# Mutating a nanobody against thioredoxin domain-containing protein 17

The target is thioredoxin domain-containing protein 17 from Tetranychidae.

Target sequence: MKKTTVSDHEQMLKAIQTASDCEKIWLLFTGKRDASGKSWCPDCDKAEPVISQCIQDYEKSHGGADNVALITIEIPRDEHKNLQNYYRTHKDIQLKCVPTLMLHGQLNMRLAEDNLTDPDLIKELLEQ

Starting nanobody, numbered sequentially along the chain: QVQLVESGGALVQPGGSLRLSCAASGFTASVYLARWYRQAPGKEREWVAGMIVGVDFRSYEDSVKGRFTISRDDARNTVYLQMNSLKPEDTAVYYCNVKRGEEYWGQGTQVTVSS

All structures and outcomes here were computed rather than measured, with each mutation's effect inferred from a model of the interface.

1. I52Y made predicted binding much weaker than that of the starting design. Ile52, in the nanobody's CDR2, had rested against Leu121, Glu124 and Leu125 on a helix of the target. With tyrosine there, the model could not place the nanobody reliably. A large, rigid ring with a polar tip may have been a poor fit beside the leucines, and the mutation was dropped.

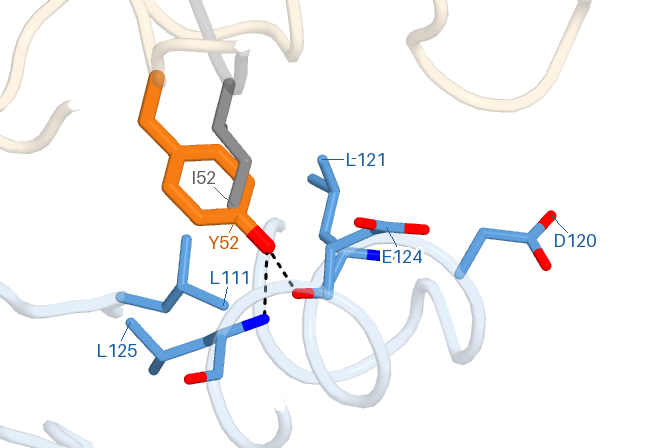
I52Y beside target Leu111, Asp120, Leu121, Glu124 and Leu125, with the old side chain gray, the new one orange and target residues blue. The close-ups each come from a single predicted structure, whose polar contacts are dashed; the description keeps to bonds found in a majority of the models.

2. The predicted outcome of Y32L was a large loss of binding to the target. Tyr32, in CDR1, had only grazed target Leu121, yet replacing it left the complex without a dependable structure. So slight a contact does not explain the loss. The tyrosine may have helped to shape its own loop, and it was retained.

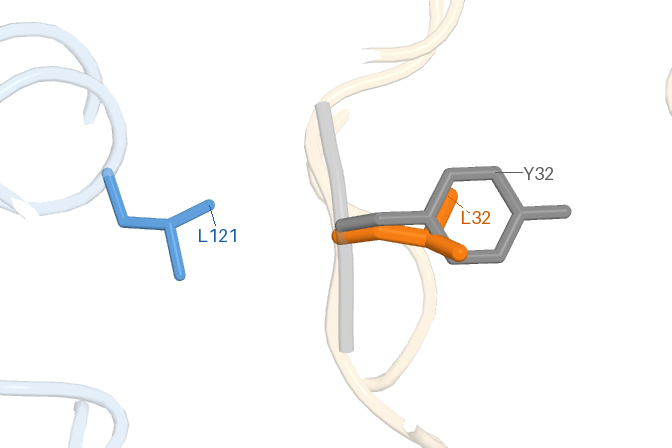
Y32L shown with target Leu121.

3. The I52M mutant was expected to bind the target more avidly than the starting design, and it became the best design so far. Met52 touched the same target residues as isoleucine had: Leu121, Glu124 and Leu125. The gain therefore probably came from a better fit to existing partners. Methionine is hydrophobic but unbranched and flexible, so it may have settled between the leucines in a way that neither isoleucine nor a tyrosine ring could.

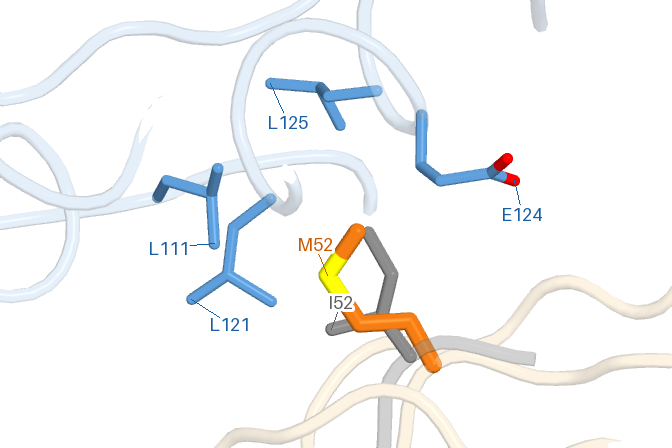
I52M among target Leu111, Leu121, Glu124 and Leu125.

4. Candidate R100I was predicted to be strongly affinity-lowering. Arg100, in CDR3, had formed a salt bridge with target Asp118, hydrogen-bonded to Asn115 and lain against Leu121. Isoleucine could offer a greasy surface but neither the charge nor the hydrogen bond, and no trustworthy binding geometry emerged. This acidic, polar part of the target appeared to need the arginine's head group, so Arg100 stayed.

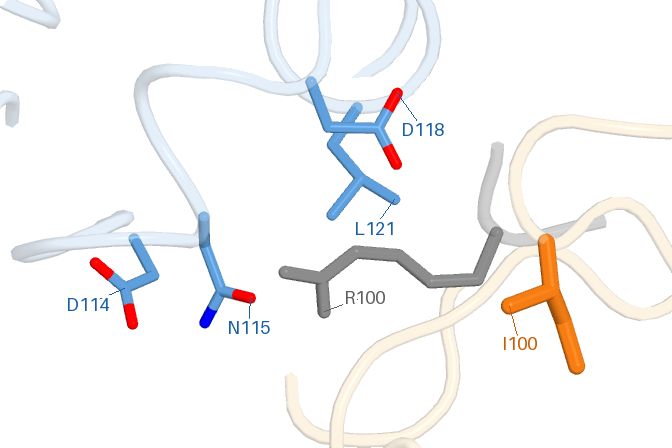
R100I with target Asp114, Asn115, Asp118 and Leu121.

5. For V31L, the direction of predicted binding was sharply downward. Val31, in CDR1, had nestled against target Asn115 and Leu121, whereas the leucine version could not be docked with any certainty. Leucine is also hydrophobic, but it is longer and branches farther from the backbone. The site seemed sensitive to shape as well as to chemistry, and valine was kept.

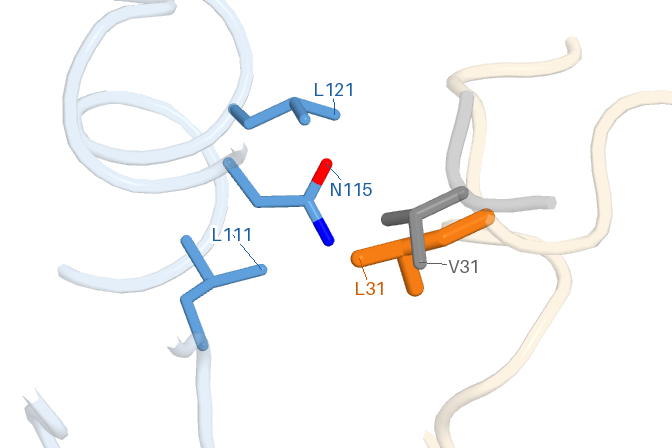
V31L next to target Leu111, Asn115 and Leu121.

6. In the model, the L33G mutant looked like a long step backward. Leu33, in CDR1, had covered target Asp120, Leu121 and Glu124, all on the same helix. Glycine removed that side chain entirely, and the nanobody no longer found a convincing position. Lost hydrophobic contact was a likely cause, perhaps together with a looser backbone. The I52M design remained the best so far.

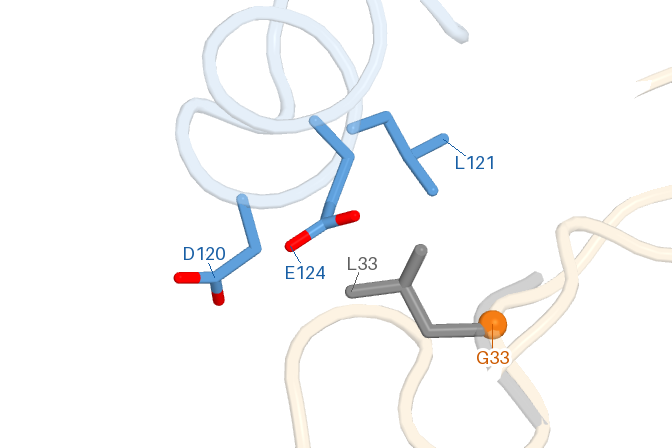
L33G laid onto the earlier design's pose, with target Asp120, Leu121 and Glu124.

7. F57W made essentially no difference to predicted binding. Phe57, in CDR2, had touched target Met109, Glu124 and Gln128. Tryptophan kept the contacts with Glu124 and Gln128 but gave up the one with Met109. This suggested that the position had room for a larger ring yet drew no net benefit from it. The mutation was not carried forward.

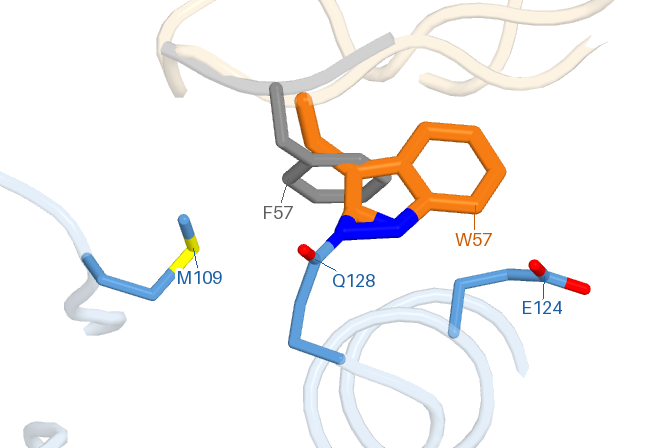
F57W with target Met109, Glu124 and Gln128.

8. The computed outcome of K99N+R100N was a severe loss of binding. In CDR3, Lys99 had formed a salt bridge with target Asp120, while Arg100 had paired with Asp118 and hydrogen-bonded to Asn115. Asparagine is polar but short and uncharged, so it could replace neither salt bridge, and the model gave no reliable complex. The loss could not be divided between the mutations, although R100I had already shown position 100 to be sensitive. Both basic residues stayed.

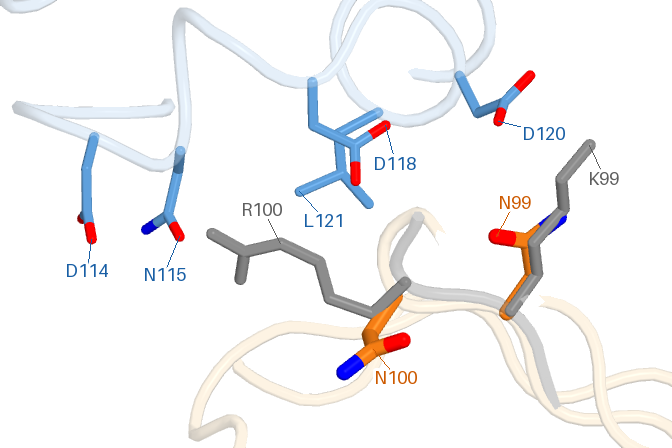
K99N+R100N laid onto the earlier design's pose, with target Asp114, Asn115, Asp118, Asp120 and Leu121.

9. The V31T+Y32I mutant was expected to bind far less avidly than the best design so far. In CDR1, Val31 had touched target Asn115 and Leu121, and Tyr32 had lightly brushed Leu121. After the changes, the nanobody's placement was uncertain. Threonine keeps valine's shape but puts a hydroxyl where a methyl was, while isoleucine removes the aromatic ring, as leucine had. Either mutation could have been responsible, and neither was adopted.

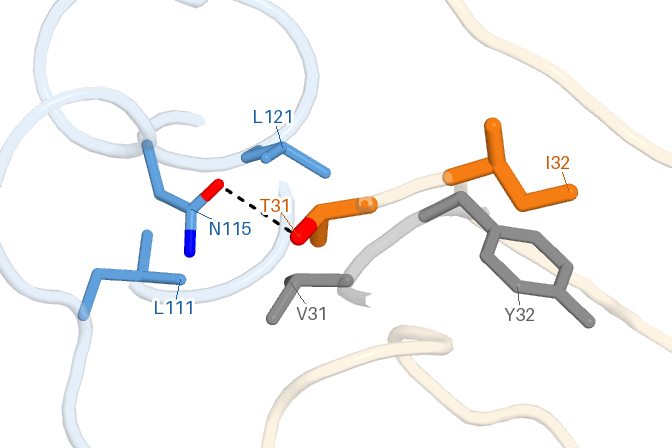
V31T+Y32I beside target Leu111, Asn115 and Leu121.

10. Candidate S30D+F57K was predicted to be affinity-enhancing, and it became the best design so far. In CDR1, Ser30 had made no lasting contact, whereas Asp30 hydrogen-bonded to target Asn115. In CDR2, Lys57 lost phenylalanine's contact with target Met109 but still lay along Glu124 and Gln128, and it added a salt bridge to Glu124. Nanobody Arg100 also stopped pressing against Asn115, though their hydrogen bond remained. Both new polar interactions were plausible sources of the gain, but neither mutation was tested alone.

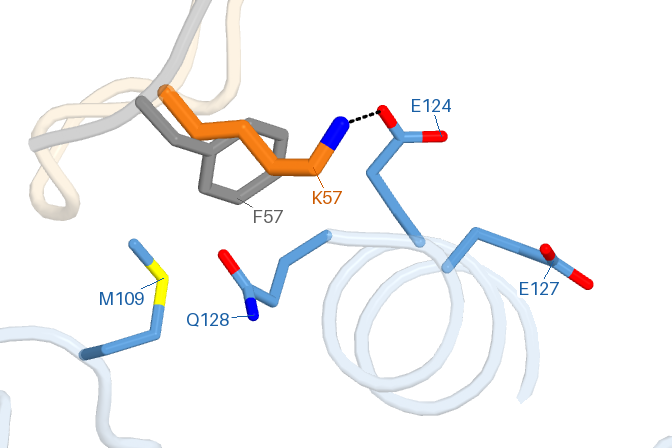
The F57K part of the candidate, with target Met109, Glu124, Glu127 and Gln128.

11. With G101A, predicted binding to the target moved downward. Gly101, in CDR3, had made a backbone hydrogen bond to target Asp118, and Ala101 made the same bond. The added methyl group gained no new partner, but the contacts did not explain why it did harm. The design carrying S30D, I52M and F57K remained the best so far.

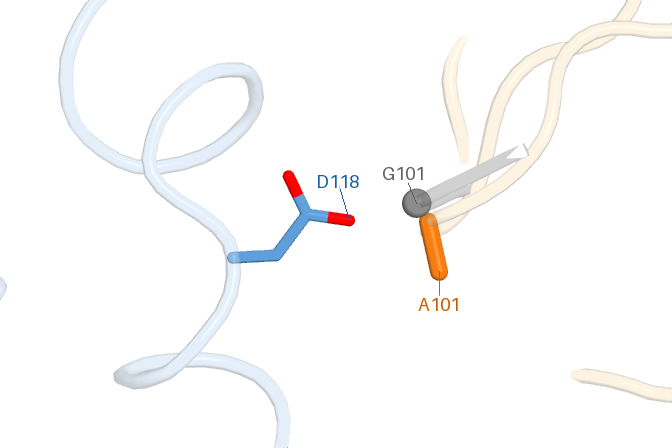
G101A shown with target Asp118.

12. By prediction, the L33F mutant looked like a major step backward. Phe33 touched target Asp120, Leu121 and Glu124, just as leucine had, but its neighbours changed. Nanobody Met52 traded target Leu125 for Leu111, Lys99 lost its close contact with Asp120, and Gly101 lost its backbone hydrogen bond to Asp118. The bulkier ring seemed to keep its own contacts at the expense of those in CDR2 and CDR3, and it was not kept.

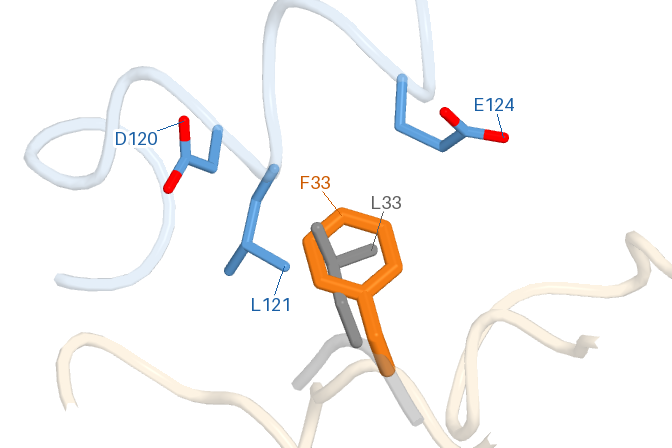
L33F against target Asp120, Leu121 and Glu124.

13. M52H made modelled binding much weaker. Met52 had fitted against target Leu121, Glu124 and Leu125, but with histidine no dependable arrangement of the two proteins was found. Like tyrosine, histidine brought a rigid ring with polar atoms to a largely hydrophobic spot. Taken together, the variants suggested that position 52 suited a nonpolar side chain without a ring, and methionine stayed.

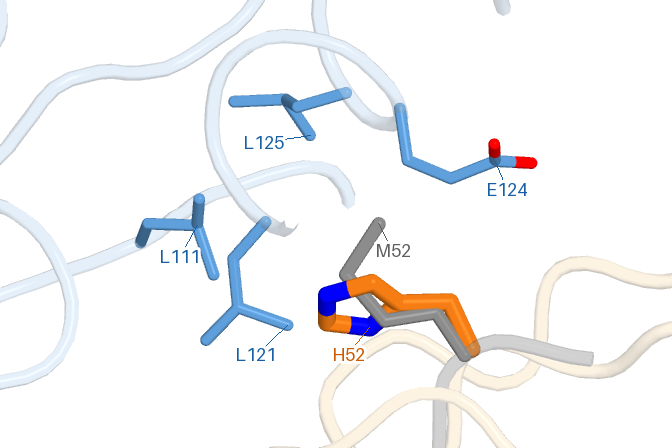
M52H laid onto the earlier design's pose, with target Leu111, Leu121, Glu124 and Leu125.

14. The predicted outcome of V31L+R100A was a steep loss of binding. Nanobody Val31 had been touching target Leu111, Asn115 and Leu121. Alanine at position 100 removed arginine's salt bridge to Asp118, its hydrogen bond to Asn115 and the long chain that had lain against Leu121. The double mutant had no well-defined binding mode. V31L had already been damaging alone, so this candidate said little about alanine itself, and both mutations were discarded.

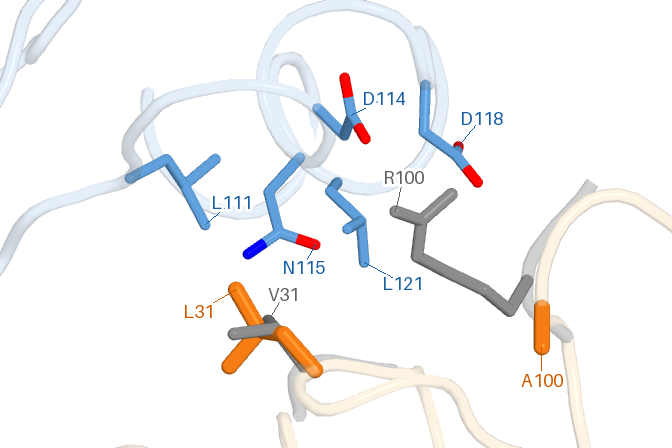
V31L+R100A laid onto the earlier design's pose, with target Leu111, Asp114, Asn115, Asp118 and Leu121.

15. The G101R mutant was expected to bind more avidly than the best design so far, and it took that design's place. Arg101 kept glycine's backbone hydrogen bond to target Asp118 and also rested against that residue. It formed a salt bridge with Asp114, hydrogen-bonded to Thr117, and made further hydrogen bonds to the backbone of both Asp114 and Thr117. Alanine had added bulk here with nothing in return. Arginine probably succeeded because it was long enough to bring a positive charge and hydrogen-bond donors to these acidic and polar groups.

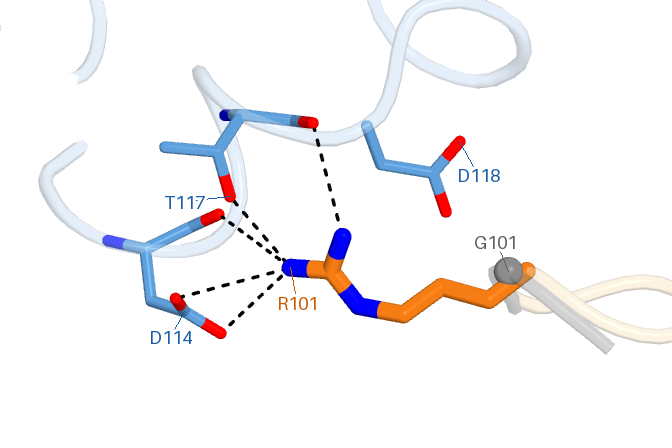
G101R with target Asp114, Thr117 and Asp118.

16. Candidate L33H was predicted to be strongly affinity-lowering. Nanobody Leu33 had been seated on target Asp120, Leu121 and Glu124, and histidine left the model unsure of how the proteins met. The nearby acids might seem to invite a polar partner, but histidine is mostly uncharged at neutral pH and its flat ring is a poor copy of leucine. As with glycine and phenylalanine, the result pointed to a need for a medium-sized aliphatic side chain, so leucine was retained.

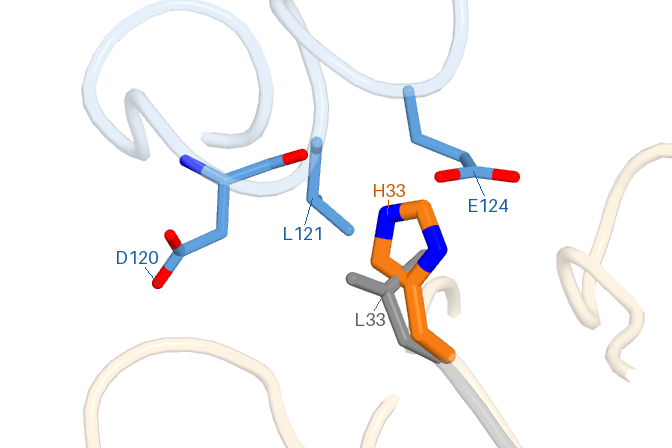
L33H laid onto the earlier design's pose, with target Asp120, Leu121 and Glu124.

17. For L33F, now made in the design containing Arg101, the direction of predicted binding was downward. Phe33 again preserved leucine's contacts with target Asp120, Leu121 and Glu124. Nanobody Met52 again shifted from target Leu125 to Leu111, Lys99 lost its close contact with Asp120, and Arg101 lost its backbone hydrogen bond to Asp118. The penalty was milder than before, but the repeated pattern supported the idea that the ring disturbed the surrounding fit. The mutation was dropped.

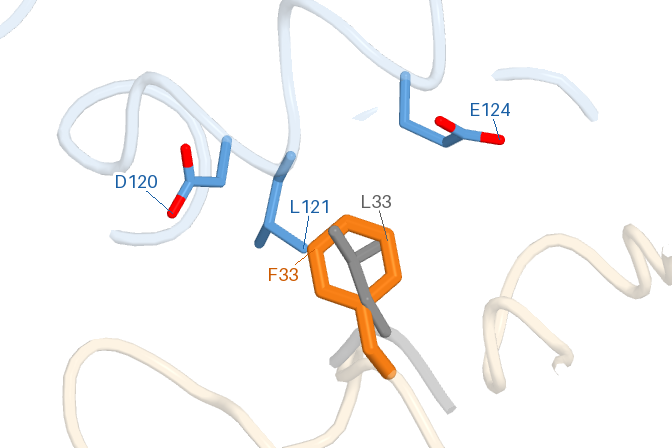
L33F in the Arg101 design, with target Asp120, Leu121 and Glu124.

The best design overall was candidate 15, which carried S30D+I52M+F57K+G101R. It was predicted to bind far better than the starting nanobody, and its interface was modelled with confidence.

Final sequence: QVQLVESGGALVQPGGSLRLSCAASGFTADVYLARWYRQAPGKEREWVAGMMVGVDKRSYEDSVKGRFTISRDDARNTVYLQMNSLKPEDTAVYYCNVKRREEYWGQGTQVTVSS

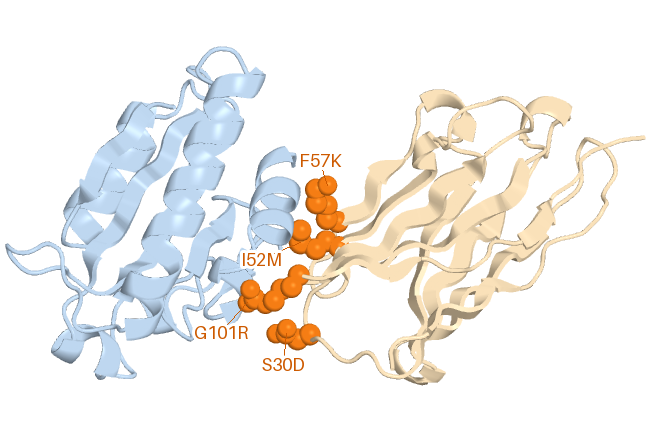
The whole final complex, with the target pale blue, the nanobody pale orange and the side chains that differ from the start as orange spheres.

The predictions favored a binder that covered the target's Leu121 and Leu125 with well-fitted hydrophobic side chains and met the surrounding acids with positive charge. The nonpolar contacts came from a small valine at nanobody position 31, a leucine at 33 and a flexible methionine at 52, with Val55 touching target Met109. Tyr32 was worth keeping despite its slight contact.

For the charged contacts, the predictions favored long, basic side chains in CDR3: Lys99 facing target Asp120, and Arg100 and Arg101 engaging the stretch from Asp114 to Asp118. Nanobody Asp30 and Lys57, which reached target Asn115 and Glu124 respectively, were favored as a pair.

The changes to avoid, according to the predictions, were rings at nanobody positions 33 and 52, glycine at 33, leucine at 31 or 32, alanine at 101, and uncharged replacements for Arg100, alone or together with Lys99. Extra bulk alone brought no predicted gain, whereas a closer fit or new polar partners accompanied each improvement.